# Fitting a nanobody to a Rieske protein

A surface that mixes exposed nonpolar side chains with charges and backbone polar groups poses a chemical problem: a binder must cover the greasy patches without depriving the polar groups of partners. Here that surface belongs to a Rieske (2Fe-2S) protein from Planctomycetota, and the binder is a nanobody. All structures and binding outcomes below are computed predictions, not measurements.

Target sequence: MAAVNLIEATAVPTGQAAEVVANGRIFAVFNVDGQFRVIDGICPHAGGPLGKGMLRGNIVTCPWHGWQFNVESGHHCLNQRLCQKTYDSRVENNQVVIDLE

Starting nanobody: QVQLQESGGGLVQAGGSLRLSCAASGRSIIDYNMGWYRQAPGKERELVATIADDGDAEYADSVRGRFTIARDNAKNTVYLQMNSLNPEDTAVYYCNALLLDRESYTFEEYWGQGTQVTVSS

Folding the sequences together gives this model.
């Protein structure tokens, strides 16, 4: 398990999303009322960038085909069988940090 | 600018069917992701079905197998076929259009004014 700095916390204001490439992987980072949520950044439909999606509350809409995911749980809003991996995050030294295996 | 007008709502007995239409004007819907939402009295608006610009459709579990969303880009219209209706389907149904600018990742979103569906037991 290794700590990975994803993005400066101040680079993602509340209500905003960011796409982050780290360790050869793509993540989506969301600031929901001061809480940073992190999920796998590739929409399972056609590979769209969830980190460039429209965030409203805990719901991100993929910019390609409009699939919607809860960023806290990772679940697709209509098809509960689809779930993006989520990552517990923290802020250290103005960095959004996750632990990767 | 896109304007959306829903129609086809009304009163229907449980077990019955209705077909809602959402006619768009102002711009073609060909590049838009379209959706139906509903809001029952005292409840939050909920997503019912979506259909992407490529025709891929998804449904809430509560309507899967009973409702079908379809788009007719030539008529600039989206439909919701609702079969096997039950009283819990009673709500105002809203059409939604979402354009996703894939270069700038900015969004345009439009809503219809809604059509009432009432399912009597």
């Amino acid at each position: 398990m290794a700590a990975v700095n994803l993005i400066e916390a101040t680079a993602v204001p509340t209500g905003q999303a960011a796409e982050v490439v780290a360790n050869g992987r793509i993540f989506a980072v969301f600031n929901v009322d001061g809480q940073f949520r992190v999920i796998d950044g590739i929409c399972p439909h056609a590979g769209g960038p969830l980190g460039k999606g429209m965030l409203r509350g805990n719901i991100v809409t993929c910019p390609w085909h409009g699939w919607q995911f809860n960023v806290e749980s990772g679940h697709h809003c209509l098809n509960q069988r689809l779930c993006q991996k989520t990552y517990d995050s923290r802020v250290e030294n103005n960095q959004v940090v996750i632990d990767l295996e | 600018q896109v304007q959306l007008q829903e129609s086809g709502g009304g009163l229907v007995q449980a077990g019955g069917s209705l077909r809602l239409s959402c006619a768009a004007s102002g711009r073609s819907i060909i590049d838009y992701n379209m959706g139906w939402y509903r809001q029952a009295p005292g409840k939050e608006r909920e997503l019912v079905a979506t259909i992407a610009d490529d025709g891929d459709a998804e449904y809430a579990d509560s309507v899967r197998g009973r409702f079908t969303i379809a788009r007719d880009n030539a008529k600039n219209t989206v439909y919701l076929q609702m079969n096997s209706l039950n009283p819990e389907d009673t709500a105002v149904y809203y059409c939604n259009a979402l354009l996703l600018d894939r270069e700038s990742y900015t969004f345009e979103e439009y809503w219809g004014q809604g059509t009432q569906v009432t399912v009597s037991s």

Numbering runs sequentially along each chain and follows no antibody scheme. At the start, the binder's CDR3 loop lies across target K52, G53, M54, R56, T61, P63 and W64. CDR1 meets target H65, while CDR2 and the framework gather around target L78. Each round makes replacements in the template, the best design so far.

## CDR2 and its neighboring loops

Round 1 introduces Y59E, and the predicted verdict is improved binding. Both tyrosine and glutamate at this CDR2 position only graze target L78. Nearby, however, binder D61 gains hydrogen bonds to the backbone of target L78 and Q80, while binder F107 loses its packing against target P63. The benefit may therefore be indirect, arising from a better seating of the framework. Y59E enters the template.

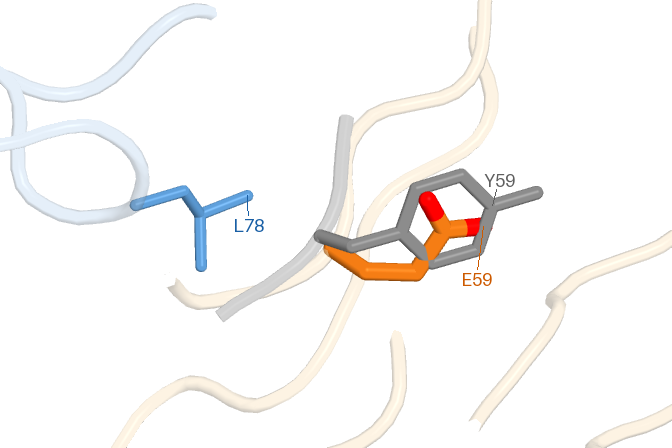
Y59E beside target L78, with the old side chain in gray, the new one in orange and the target in blue. Only one of the repeated predictions is pictured each time, with dashes for its possible hydrogen bonds; the text goes by what most predictions agree on, which may be fewer bonds.

Round 2 makes D53L/E59I/R102L, and the modelled variant binds less favorably than the template. In CDR3, R102 rests against target W64 and hydrogen bonds to its backbone, whereas leucine only brushes target P63 and W64. In CDR2, position 53 loses a faint contact with target H65, and position 59 gives up its charge while staying marginal to target L78. Any of these changes could contribute.

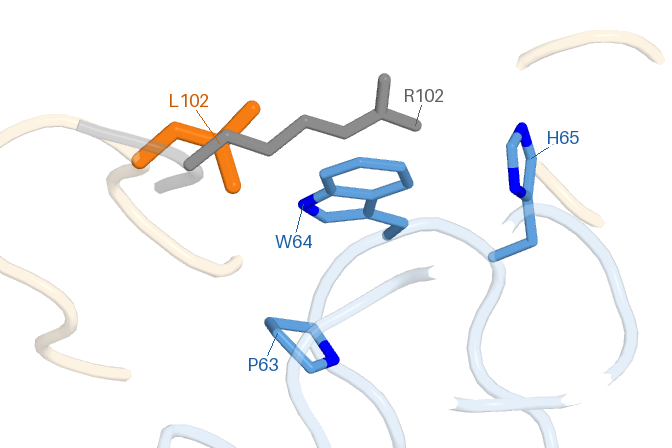
R102L with target P63, W64 and H65.

In round 3, N33H/D54Y/E58L leaves the predicted affinity about the same. Binder position 33 still leans on target H65, and position 58 on target L78. Binder position 54 trades a hydrogen bond to target H65 for packing against it. Binder A52, D56 and L98 lose contacts with target H45, H65 or T61. Gains and losses may cancel, or all may be small. The template stands.

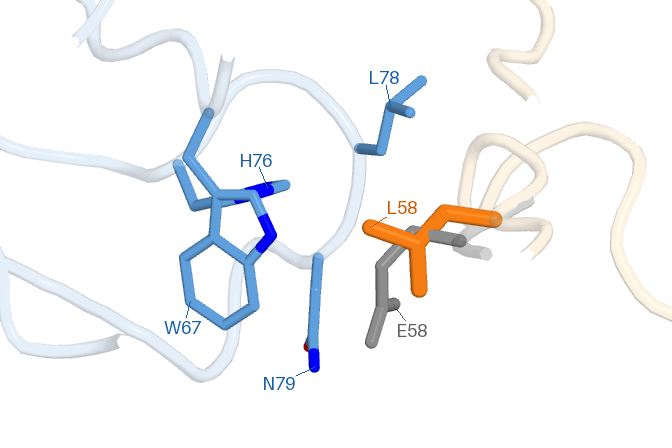
E58L with target W67, H76, L78 and N79.

Round 4 sets I30S against the template, and the two are predicted to be roughly equivalent. Neither side chain at this CDR1 position holds a lasting contact with the target, which probably explains the tolerance. Binder N33 loses its packing against target H65 without evident cost. The template keeps I30.

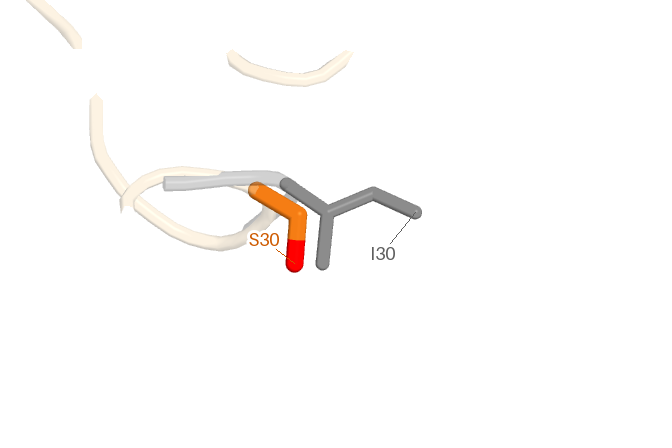
I30S, with no target residue near enough to be drawn.

For A52E, in round 5, the computed result is tighter binding. The CDR2 alanine sits against target H65, while glutamate only skims target H45, H65 and W67. The neighbors rearrange: binder N33 exchanges packing on target H65 for a hydrogen bond to its backbone, binder L100 settles against that histidine, and binder F107 regains target P63. These gains plausibly outweigh the lost contacts of binder D56 with target H45 and binder L98 with target T61. A52E joins Y59E in the template.

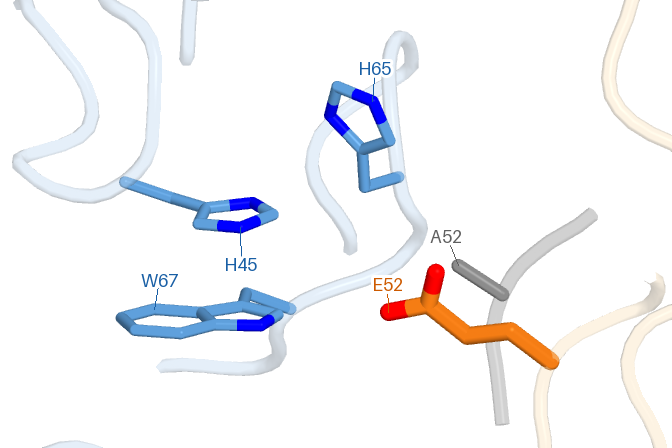
A52E with target H45, H65 and W67.

Round 6 makes D53S/E59Y/D101H, and the predicted change in binding is a decrease. Binder positions 53 and 101 have no persistent target contact before or after, and position 59 stays at the fringe of target L78. Elsewhere, binder L47, E58 and L98 lose their packing against target Q68, L78 and M54, respectively. Round 1 makes the return to tyrosine a reasonable suspect, although this combination does not isolate it. The template is unchanged.

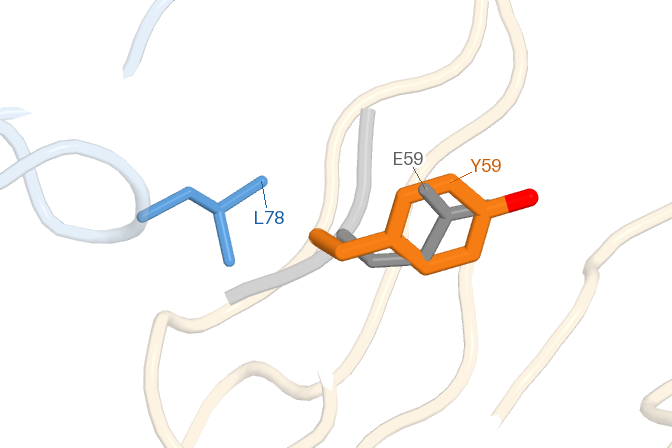
E59Y beside target L78.

If E58L is introduced alone, as in round 7, the prediction is essentially no change in binding. Leucine keeps this CDR2 position against target L78 and also reaches target W67, while binder L98 slips from target M54. The nonpolar stem of glutamate may already supply the packing needed here. The template retains E58.

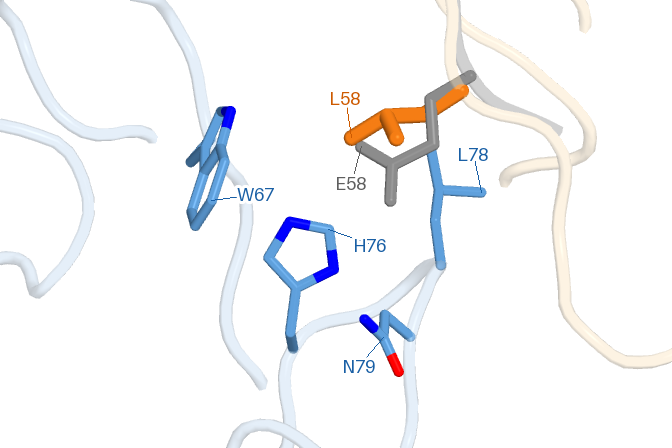
E58L among target W67, H76, L78 and N79.

In round 8, the modelled T50I/E52R/L98G variant binds far less favorably than the template and is set aside. Beforehand, binder T50 rests on target L78, binder E52 lies near target H45, H65 and W67, and binder L98 meets target M54. The variant cannot be placed reliably on the target, so its contacts are unknown. Crowding at 50, charge reversal at 52 and a more flexible CDR3 backbone at 98 are all possible causes.

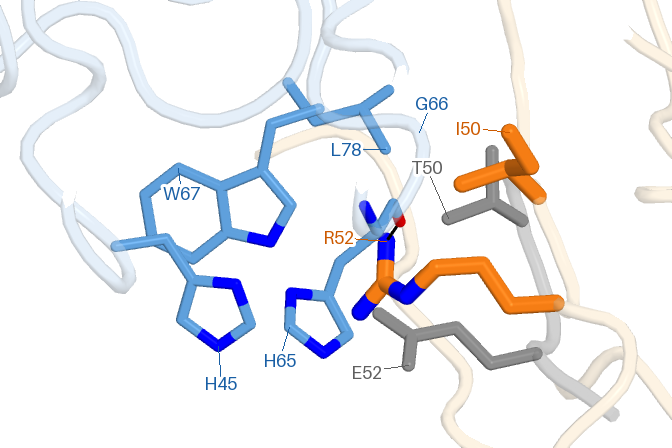
E52R and T50I with target H45, H65, G66, W67 and L78.

## The CDR3 face

Introduced in round 9, E58N/R102M/Y105M compromises the predicted affinity and is not kept. Methionine at binder position 102 stays against target W64 but cannot donate arginine's hydrogen bonds to the W64 backbone and target H65. Methionine at 105 retains target K52 and P63 but loses P49, and binder N58 makes only glancing contact with target L78. Binder L98 also leaves target M54. New packing of binder F107 against target T61 and C62 apparently does not offset these scattered losses.

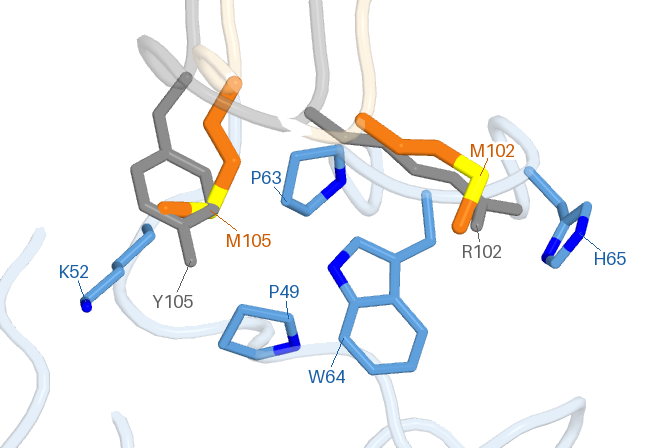
Y105M and R102M with target P49, K52, P63, W64 and H65.

Round 10 makes F107Q, for which predicted binding decreases. The phenylalanine ring spans target G53, M54 and P63, whereas glutamine holds only M54, and binder L98 loses its own contact with that methionine. A flexible polar amide seems a poor cover for this largely nonpolar patch. F107 stays in the template.

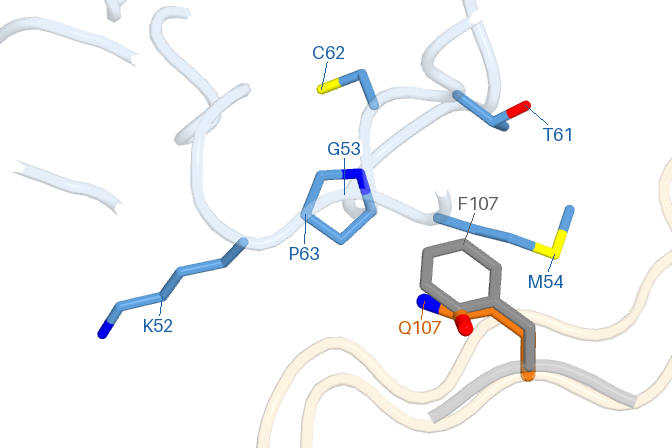
F107Q with target K52, G53, M54, T61, C62 and P63.

For E109S, in round 11, the calculation gives much weaker binding. Binder E109 forms a salt bridge with target R56 and lies against target M54. With serine, no dependable arrangement of the complex emerges. Serine is short and uncharged, so the size of the loss suggests that the glutamate and its ion pair anchor CDR3. The template keeps E109.

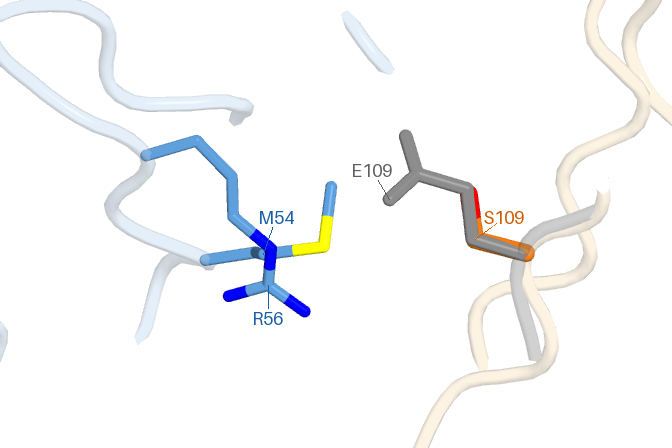
E109S, laid onto the template's pose, with target M54 and R56.

Round 12 compares R102K with the template, and predicted binding is about equal. Lysine preserves the packing against target W64 but lacks the hydrogen bonds to its backbone and to target H65. Those bonds thus appear dispensable, at least when a long, positively charged side chain remains. With no gain, R102 is retained.

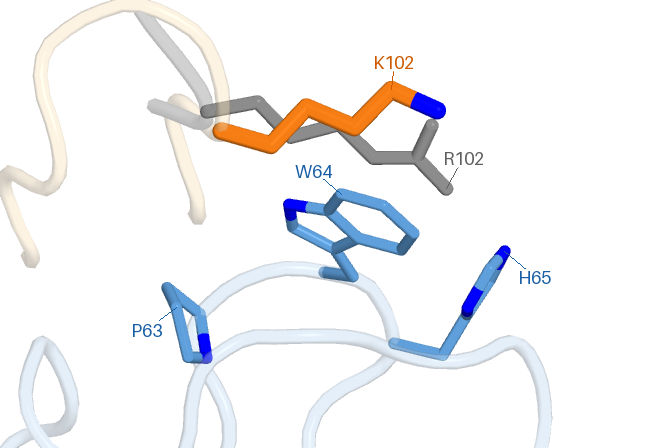
R102K with target P63, W64 and H65.

When round 13 introduces L100N, binding is predicted to suffer. Leucine lies against target H65. Asparagine instead contacts target P63 and hydrogen bonds to the backbone of target P63 and W64, while binder D61 picks up target N79. An amide must shed water to form such bonds, and they may not repay both that cost and the lost nonpolar cover on the histidine. L100 remains.

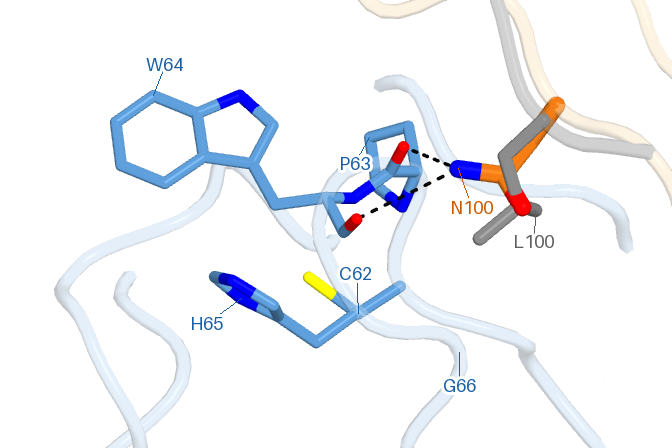
L100N with target C62, P63, W64, H65 and G66.

In round 14, the modelled F107I variant binds about as favorably as the template. Isoleucine keeps target M54 and P63 and exchanges target G53 for T61. Binder L98 again loses target M54, so that loss alone is unlikely to explain the result for F107Q. Together, the two replacements suggest that position 107 needs nonpolar bulk more than an aromatic ring. The template stays as it is.

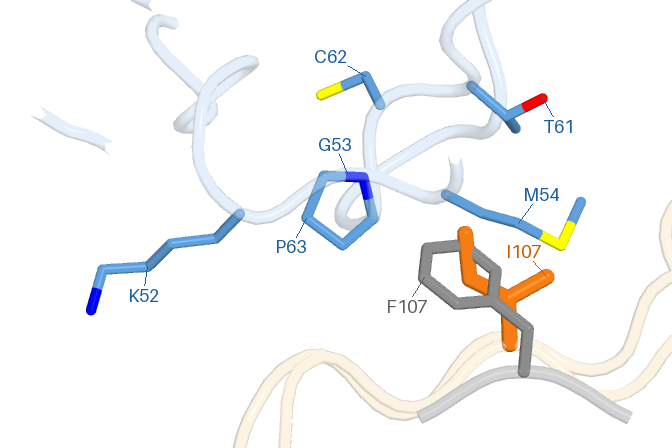
F107I with target K52, G53, M54, T61, C62 and P63.

## Around target H65 and L78

In round 15, E52L/L100G/S104T lowers the expected affinity and is not carried forward. Binder L52 packs against target H65 and W67 where glutamate only skims them, and binder N33 gains packing on H65. Glycine at 100, however, gives up that histidine and scarcely reaches target P63. Binder position 104 has no stable contact in either form. Losing L100 is a plausible cause, given round 13, but losing E52 may matter too.

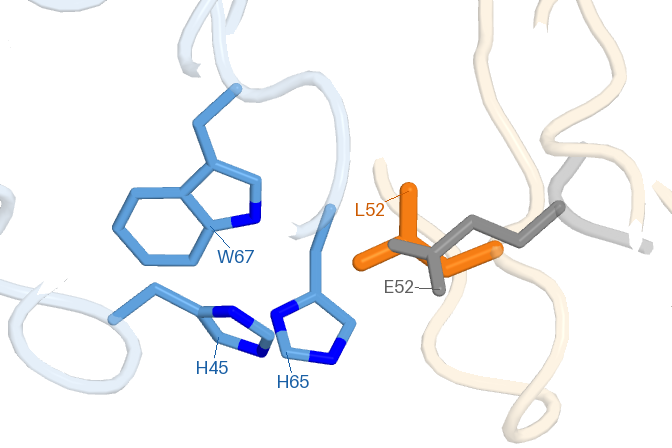
E52L with target H45, H65 and W67.

Round 16 sets D31N/D53S/E58D against the template, and the variant is predicted to bind more strongly. Binder positions 31 in CDR1 and 53 in CDR2 make no sustained target contact before or after, and aspartate at 58 rests on target L78 as glutamate does. The contacts do not explain the gain, and no single replacement can take the credit. All three enter the template.

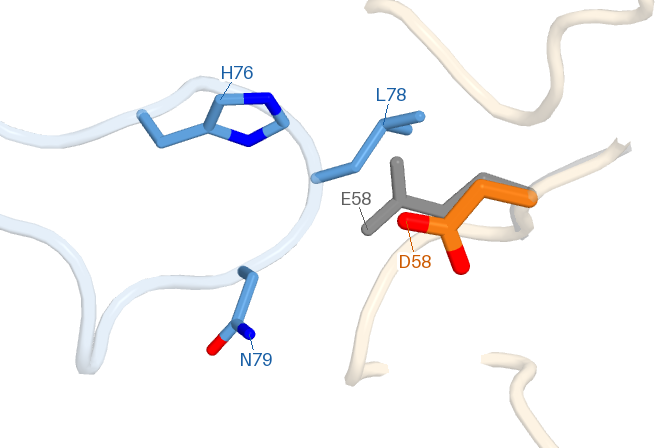
E58D with target H76, L78 and N79.

## The whole interface

The best design carries D31N/A52E/D53S/E58D/Y59E. It is predicted to bind far better than the starting nanobody, and its interface is modelled with confidence.

Final sequence: QVQLQESGGGLVQAGGSLRLSCAASGRSIINYNMGWYRQAPGKERELVATIESDGDADEADSVRGRFTIARDNAKNTVYLQMNSLNPEDTAVYYCNALLLDRESYTFEEYWGQGTQVTVSS

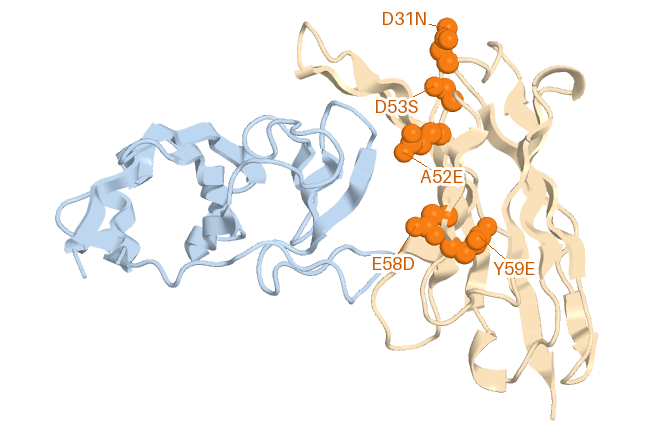
The final complex, with the target in pale blue, the binder in pale orange and side chains that differ from the start as orange spheres.

The predictions favor a CDR3 that combines an ion pair with nonpolar cover: glutamate at 109 opposite target R56, phenylalanine or isoleucine at 107 over target M54 and P63, and leucine at 100 against target H65. Arginine or lysine serves at 102 beside target W64. Binder Y105 covers target P49, K52 and P63, although it is never varied alone.

Target L78 is enclosed by binder L47, T50, D58 and A60, with binder D61 and R64 hydrogen bonding to its backbone. Binder Y37 bonds to target Q68, and binder N33 to the backbone of target H65. In CDR2, the predictions favor glutamate at 52 and 59, apparently through effects on neighboring contacts, while position 58 accepts an acidic residue or leucine. They argue against removing the glutamate at 109 or placing a polar amide at 100 or 107, even where it offers new hydrogen bonds.